Client: The target is an EexN family lipoprotein from Bartonella: MKKIIMTTLLLCTGFIIAGCEKTYSVEEFKKNKELRRKYSFKCLAGESSKNCEAALKAIKEIDNENMKKAQEKTEKQLEENRKKQEERRKNQQRQELRNE

My starting binder is a nanobody, numbered sequentially: QVQLQESGGGLVQPGGSLRLSCAASGSILNMLAVGWYRQDPGKGRELVALIFSNGETNYAGSVKGRFTISRDNAKNTVYLEMSSLKPEDTAVYYCNAWSFSDDTDYLGFWGQGTQVTVSS

Predicted complex (target, then binder):
């Protein structure tokens, strides 16, 4: 009788819980906030896994990207302010020449 | 190196409130996250609340709605505000600051703990 119990569900449930857990990429964690929140909490609660490393790395990469964007925005604002001050100076200088 | 000092623990009746403080000697702005943990006698530490570098928070299900983690960057301090306290919240509470040491590792810096006792 070859009735190997292919109640895969029973063996696979025990095995699936331990061995069938999907491994997500860093990019998948970056795109899915709730997945990232779930695994980052588990990681800092004490779990060590590839999902743990990927979730925390995704957080680090998002933080770095946000910091880079903030720096670029600040540099643009400083450039705009410089140009506005230069235009005010030119206008004042033209007005002074007219009053001569 | 970051050094952490917890304070604010004490004895409180059920339904009461406490505010724990985690004062840091180094800048917490560079930390990936700061977490509050608690430890029952003879058991491992349970993560209770997290606050991440971007201000996002997360909580254990057992304390959600009752505990609030917050950060004051000017005082370099993380707080845990606990309300509706229950006897099962009795534990030593620790804070831990997490930072990356490289692309694949992160390090924790633990405080010494503060006792919270909820008893009628």
């Amino acid at each position: 009788m070859k009735k190997i119990i292919m109640t895969t569900l029973l063996l696979c449930t025990g095995f699936i819980i331990a061995g069938c857990e999907k491994t997500y990429s860093v990019e998948e964690f970056k795109k899915n906030k709730e997945l990232r929140r779930k695994y980052s909490f588990k990681c800092l609660a004490g779990e060590s896994s590839k999902n743990c490393e990927a979730a925390l790395k995704a957080i680090k990469e998002i933080d770095n990207e946000n910091m880079k964007k903030a720096q670029e925005k600040t540099e643009k604002q400083l450039e705009e302010n410089r140009k506005k001050q230069e235009e005010r100076r030119k206008n004042q200088q033209r007005q002074e020449l007219r009053n001569e | 190196q970051v050094q952490l000092q917890e304070s604010g623990g004490g004895l409180v009746q059920p339904g009461g409130s406490l505010r724990l403080s985690c004062a840091a000697s180094g800048s917490i702005l560079n930390m990936l996250a700061v977490g509050w943990y608690r430890q029952d006698p003879g058991k491992g530490r349970e993560l209770v609340a997290l606050i991440f570098s971007n201000g996002e928070t997360n909580y254990a299900g057992s304390v959600k709605g009752r505990f609030t983690i917050s950060r004051d960057n000017a005082k370099n301090t993380v707080y845990l505000e606990m309300s509706s306290l229950k006897p099962e919240d009795t534990a030593v509470y620790y804070c831990n600051a997490w930072s990356f040491s490289d692309d694949t590792d992160y390090l924790g810096f633990w405080g010494q703990g503060t006792q919270v006792t909820v008893s009628s």

Where does it sit?

Consultant: On a helical surface. Binder Tyr37, Leu47, Leu50, Phe52 and Trp98 surround target Leu44, with target Phe41, Leu56 and Ile59 extending the hydrophobic patch. Target Lys33, Arg37, Lys60 and Asp63 offer polar contacts. Every structure here is modeled, so every effect on binding is a prediction, not a measurement.

Client: What about Phe100→Leu/Tyr106→Ser in CDR3? Both original rings touch target Leu56, and Phe100 also meets target Lys60.

Consultant: Predicted affinity falls sharply, and no reliable pose emerges. Shrinking both rings probably leaves Leu56 poorly covered.

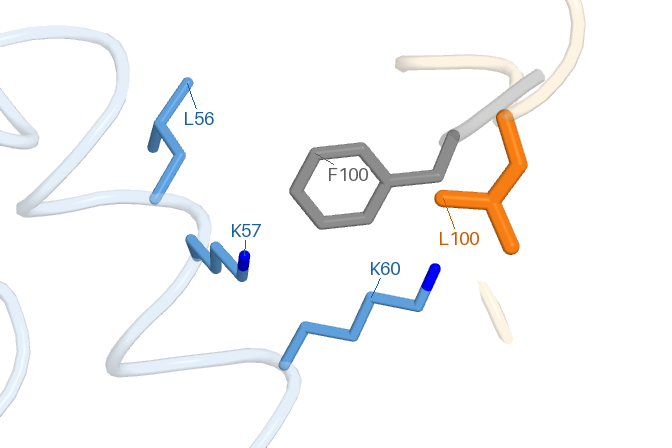
Phe100→Leu on the earlier pose near target Leu56, Lys57 and Lys60, with old side chains gray, new ones orange and target residues blue. Only one of the repeated predictions is pictured each time, with dashes for its possible hydrogen bonds; the discussion ignores those that don't recur across predictions.

Client: And Leu50→Tyr/Ser53→Leu/Tyr106→Glu? Leu50 lies against target Phe41 and Leu44, Ser53 hydrogen-bonds to target Asp63, and Tyr106 meets target Leu56.

Consultant: This round brings a steep fall in predicted affinity, with the binder's placement uncertain. Tyrosine may crowd the patch, or glutamate may suit Leu56 badly.

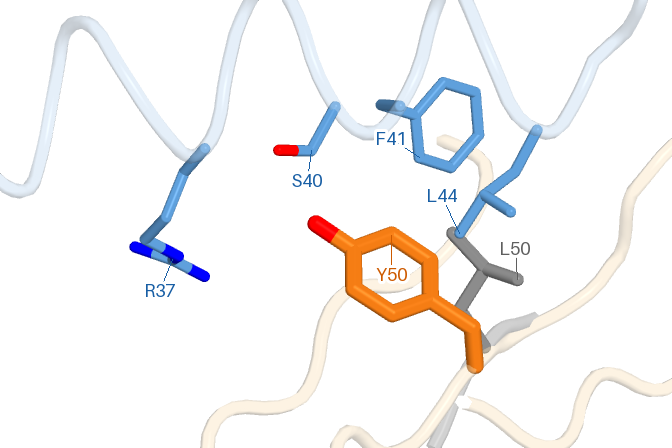
Leu50→Tyr beside target Ser40, Phe41 and Leu44.

Client: Ala33→Val/Phe52→Asp? Binder Ala33 grazes target Leu44, while Phe52 rests on target Ser40, Leu44 and Ile59.

Consultant: Predicted affinity falls a long way, without a dependable pose. Burying aspartate among hydrophobic side chains is costly, making it the likelier cause.

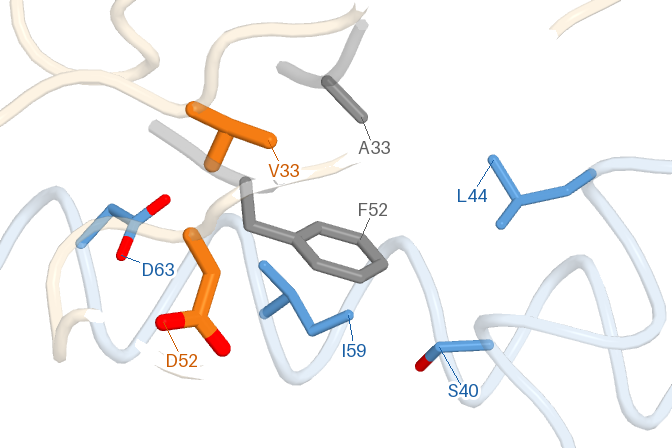
Phe52→Asp and Ala33→Val near target Ser40, Leu44 and Ile59.

Client: Leu50→Ala/Tyr106→Ser, where the originals touch target Phe41, Leu44 and Leu56?

Consultant: Predicted affinity falls far below the incumbent's, which is still the starting design. The pose is unresolved, perhaps because both replacements remove hydrophobic surface.

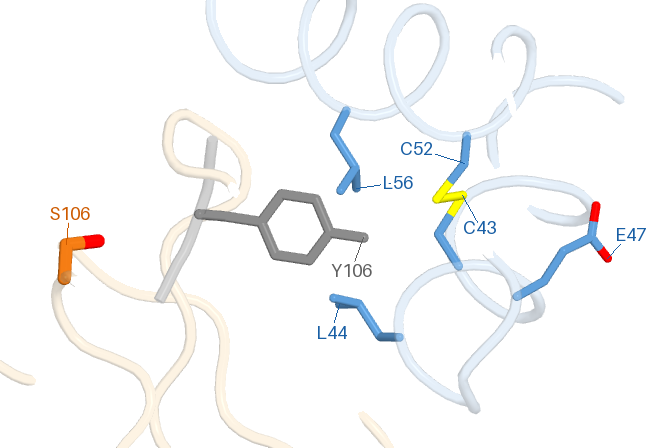
Tyr106→Ser on the earlier pose near target Leu44 and Leu56.

Client: Tyr59→Met/Trp98→Asn? Tyr59 only brushes target Phe41; Trp98 presses against target Leu44.

Consultant: The fall in predicted affinity is large, and no convincing complex forms. Small, polar asparagine probably cannot replace tryptophan's broad face, though Met59 may contribute.

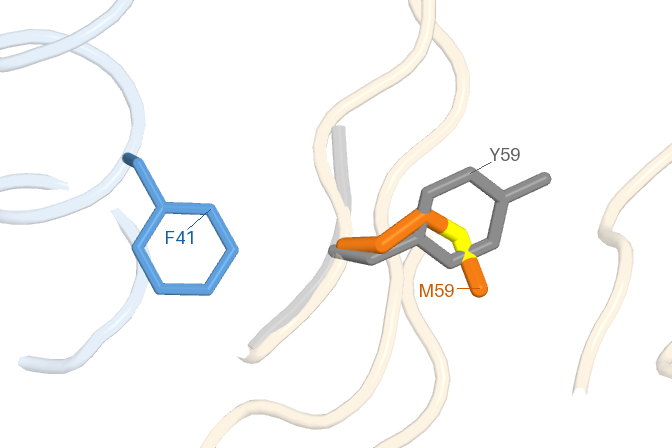
Tyr59→Met on the earlier pose beside target Phe41.

Client: Take Leu50→Phe/Asp103→Met/Tyr106→Leu. Leu50 covers target Phe41 and Leu44, Asp103 forms a salt bridge with target Lys60, and Tyr106 touches target Leu56.

Consultant: Predicted affinity falls. Phe50 adds target Ser40 to its contacts, Met103 lies along target Leu56, Lys57 and Lys60, and Leu106 has no lasting partner. Binder Glu56 switches from target Lys33 to Arg36, and binder Lys64 nears the like-charged target Arg37. That repulsion and the lost Lys60 bridge may outweigh the added packing.

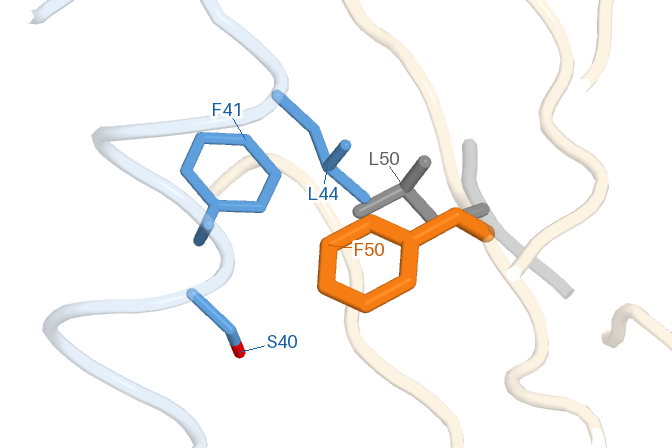
Leu50→Phe against target Ser40, Phe41 and Leu44.

Client: Leu50→Arg/Thr57→Ser? Leu50 sits on target Phe41 and Leu44, and Thr57's backbone hydrogen-bonds to target Arg37.

Consultant: Predicted affinity falls heavily, leaving no trustworthy pose. Serine could keep a backbone bond, so suspicion rests on arginine's charge in the hydrophobic patch.

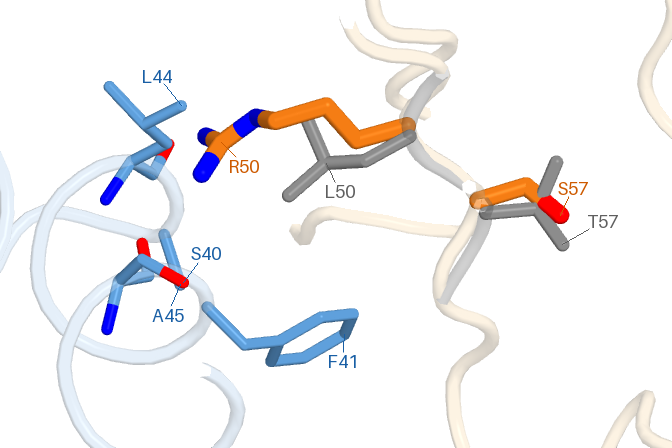
Leu50→Arg and Thr57→Ser on the earlier pose near target Phe41 and Leu44.

Client: Glu56→Thr/Trp98→Tyr/Tyr106→Leu? The originals pair with target Lys33, Leu44 and Leu56, respectively.

Consultant: Here predicted affinity falls steeply and the binder finds no settled position. Losing the Lys33 salt bridge while shrinking the ring over Leu44 could be responsible.

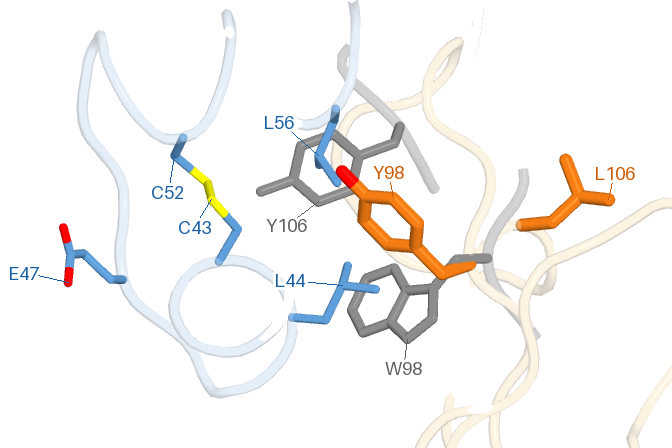
Tyr106→Leu and Trp98→Tyr on the earlier pose near target Leu44 and Leu56.

Client: Leu50→Asp/Tyr106→Thr, replacing side chains that meet target Phe41, Leu44 and Leu56?

Consultant: Predicted affinity holds about level, and the incumbent stays. The pose differs, however: Asp50 touches and hydrogen-bonds to target Thr74, while Thr106's backbone bonds to target Arg37. This is no evidence that the original patch accepts aspartate.

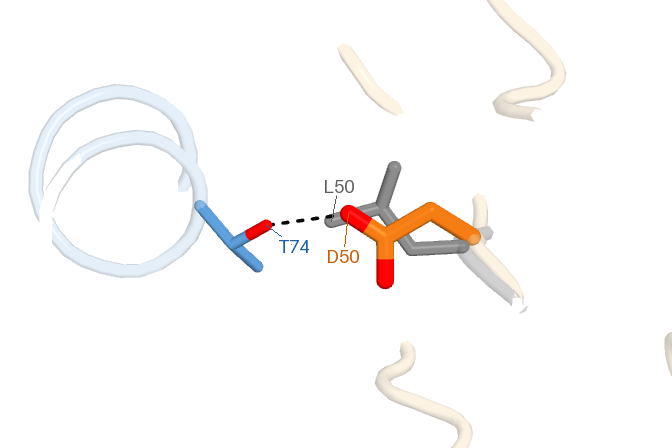
Leu50→Asp near target Thr74, with the old binder laid onto the new pose.

Client: Leu32→Phe/Asn58→Ile/Tyr106→Arg? Leu32 touches target Ile59, Asn58 meets target Phe41 and bonds to target Arg37's backbone, and Tyr106 contacts target Leu56.

Consultant: There is a large fall in predicted affinity, with no clear pose. Isoleucine cannot make asparagine's hydrogen bond, although the other changes may also hurt.

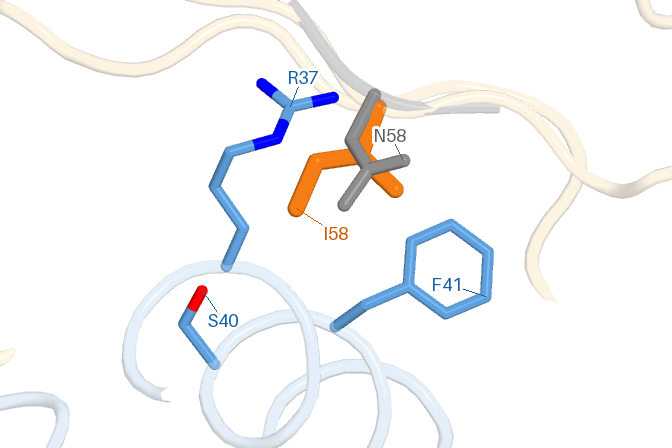
Asn58→Ile on the earlier pose near target Arg37 and Phe41.

Client: And Asn58→Ile/Tyr106→Val, at those same contacts with target Arg37, Phe41 and Leu56?

Consultant: Predicted affinity again falls sharply, with placement in doubt. Ile58 is common to both rounds, pointing toward the missing hydrogen bond, but position 106 changes each time too.

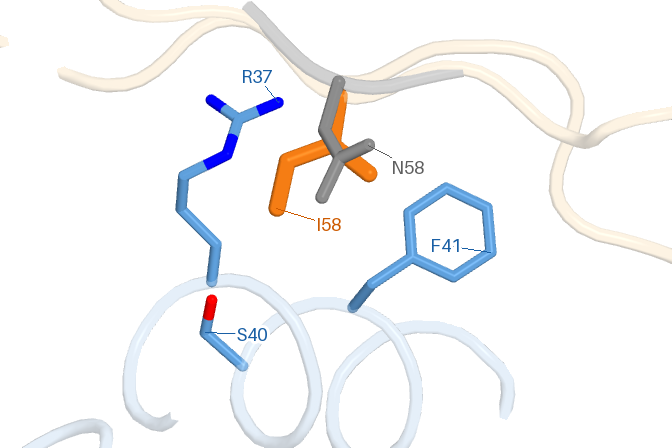
Asn58→Ile on the earlier pose beside target Arg37, Ser40 and Phe41.

Client: Trp98→Tyr/Phe100→Trp/Tyr106→Leu? Trp98 covers target Leu44, the other two touch target Leu56, and Phe100 also reaches target Lys60.

Consultant: Predicted affinity falls. Tyr98 and Trp100 keep their partners, Leu106 skims target Leu44 and Leu56, and binder Glu56 loses target Lys33. That lost bridge, or a poorer fit of the new rings, may explain it.

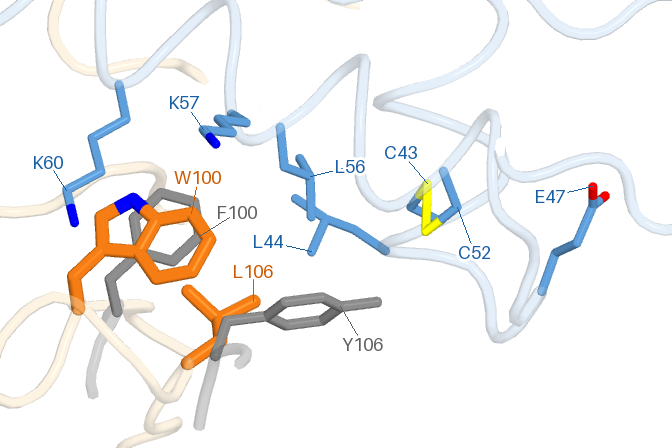
Phe100→Trp and Tyr106→Leu near target Leu44, Leu56 and Lys60.

Client: Met31→Ile/Tyr106→Leu? Met31, in CDR1, has no consistent target contact; Tyr106 lies against target Leu56.

Consultant: Predicted affinity rises, and this becomes the incumbent. Ile31 still lacks a steady partner and Leu106 only grazes target Leu44 and Leu56, but binder Leu32 now reaches Leu44. CDR1 may settle better, though neither change can be credited alone. The earlier falls involving Leu106 probably owe more to its companions.

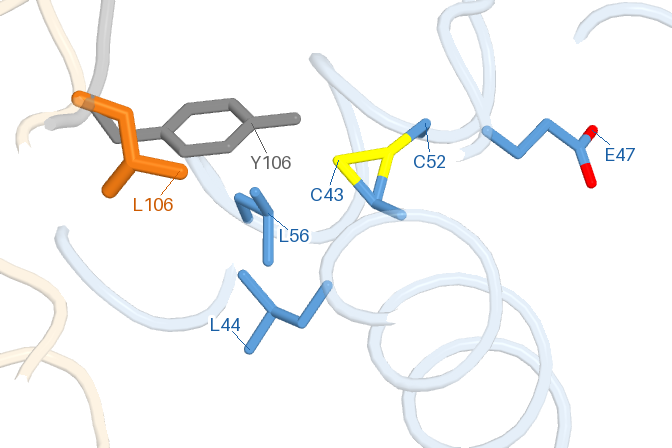
Tyr106→Leu near target Leu44 and Leu56.

Client: From there, Leu50→Val/Asn58→Lys? Both originals touch target Phe41, Leu50 also meets target Leu44, and Asn58 hydrogen-bonds to target Arg37's backbone and side chain.

Consultant: Predicted affinity falls, and the pose shifts. Both new residues touch target Thr74, and Lys58 forms a salt bridge with target Glu75. Lysine's charge plausibly disfavors the old position beside Arg37.

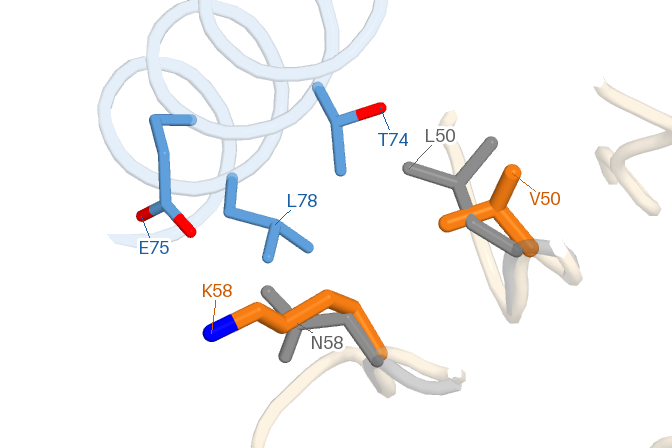
Asn58→Lys and Leu50→Val near target Thr74 and Glu75, with the old binder laid onto the new pose.

Client: Phe52→Met/Thr57→Gln/Asn58→Gly? Phe52 covers target Ser40, Leu44 and Ile59; the others bond to target Arg37, with Asn58 also against target Phe41.

Consultant: A large fall in predicted affinity follows. Met52 and Gln57 preserve their contacts, but Gly58 loses the Arg37 bonds and hardly reaches Phe41. Binder Leu32 leaves target Leu44, and binder Glu56 moves its salt bridge from target Lys33 to Arg36. Removing asparagine's anchor is a likely contributor.

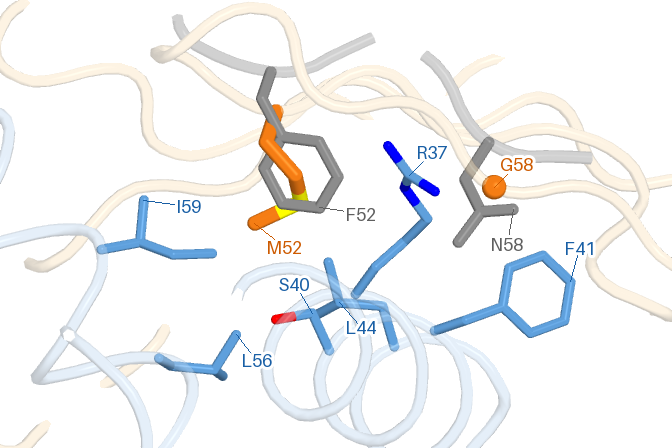
Phe52→Met and Asn58→Gly near target Arg37, Phe41, Leu44 and Ile59.

Client: Ser53→Leu/Asp103→Thr/Thr104→Asp? Ser53 hydrogen-bonds to target Asp63, Asp103 pairs with target Lys60, and Thr104 just brushes that lysine.

Consultant: Predicted affinity rises, giving a new incumbent. Leu53 rests against Asp63, Thr103 makes no regular contact, and Asp104 takes over the Lys60 bridge. The acid may be better placed there, or leucine may add useful packing; this round cannot separate them.

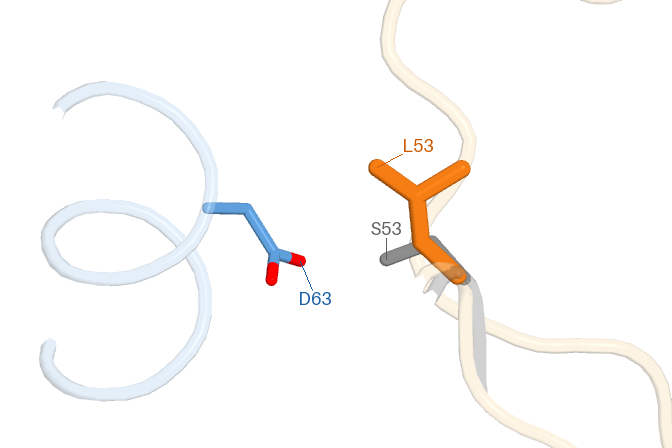
Ser53→Leu beside target Asp63.

Client: Which design comes out best?

Consultant: That one, carrying Met31→Ile/Ser53→Leu/Asp103→Thr/Thr104→Asp/Tyr106→Leu. Its predicted affinity is far above the start's, and its interface is confidently modeled: QVQLQESGGGLVQPGGSLRLSCAASGSILNILAVGWYRQDPGKGRELVALIFLNGETNYAGSVKGRFTISRDNAKNTVYLEMSSLKPEDTAVYYCNAWSFSDTDDLLGFWGQGTQVTVSS

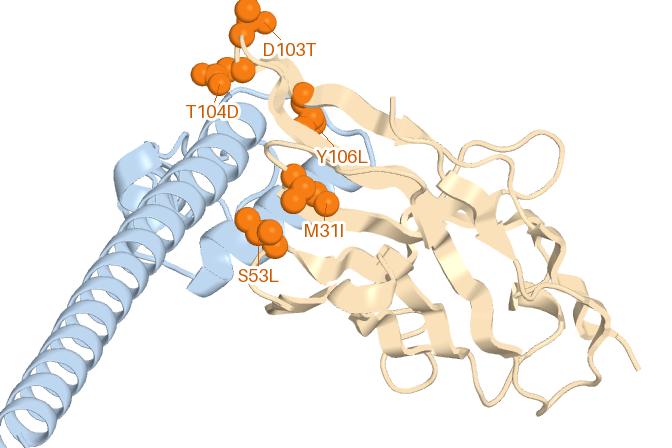
The final complex, target pale blue and binder pale orange, with side chains that differ from the start as orange spheres.

Client: So what does this target want?

Consultant: The predictions favor hydrophobic cover over target Phe41, Leu44, Leu56 and Ile59, supplied by binder Leu32, Leu47, Leu50, Phe52, Trp98 and Phe100, with Tyr37 also bonding to Leu44's backbone. Around that, they favor binder Asn58 and the Thr57 backbone bonding to target Arg37, binder Glu56 facing target Lys33, and a CDR3 acid facing target Lys60, at 104 in the best design. Leucine is accommodated at binder positions 53 and 106.

They argue against charged or much smaller side chains in the central patch, replacing Asn58 and losing either salt bridge. No variant at binder positions 50, 52, 58, 98 or 100 raises predicted affinity, though each comes with other changes, so individual preferences remain inferences.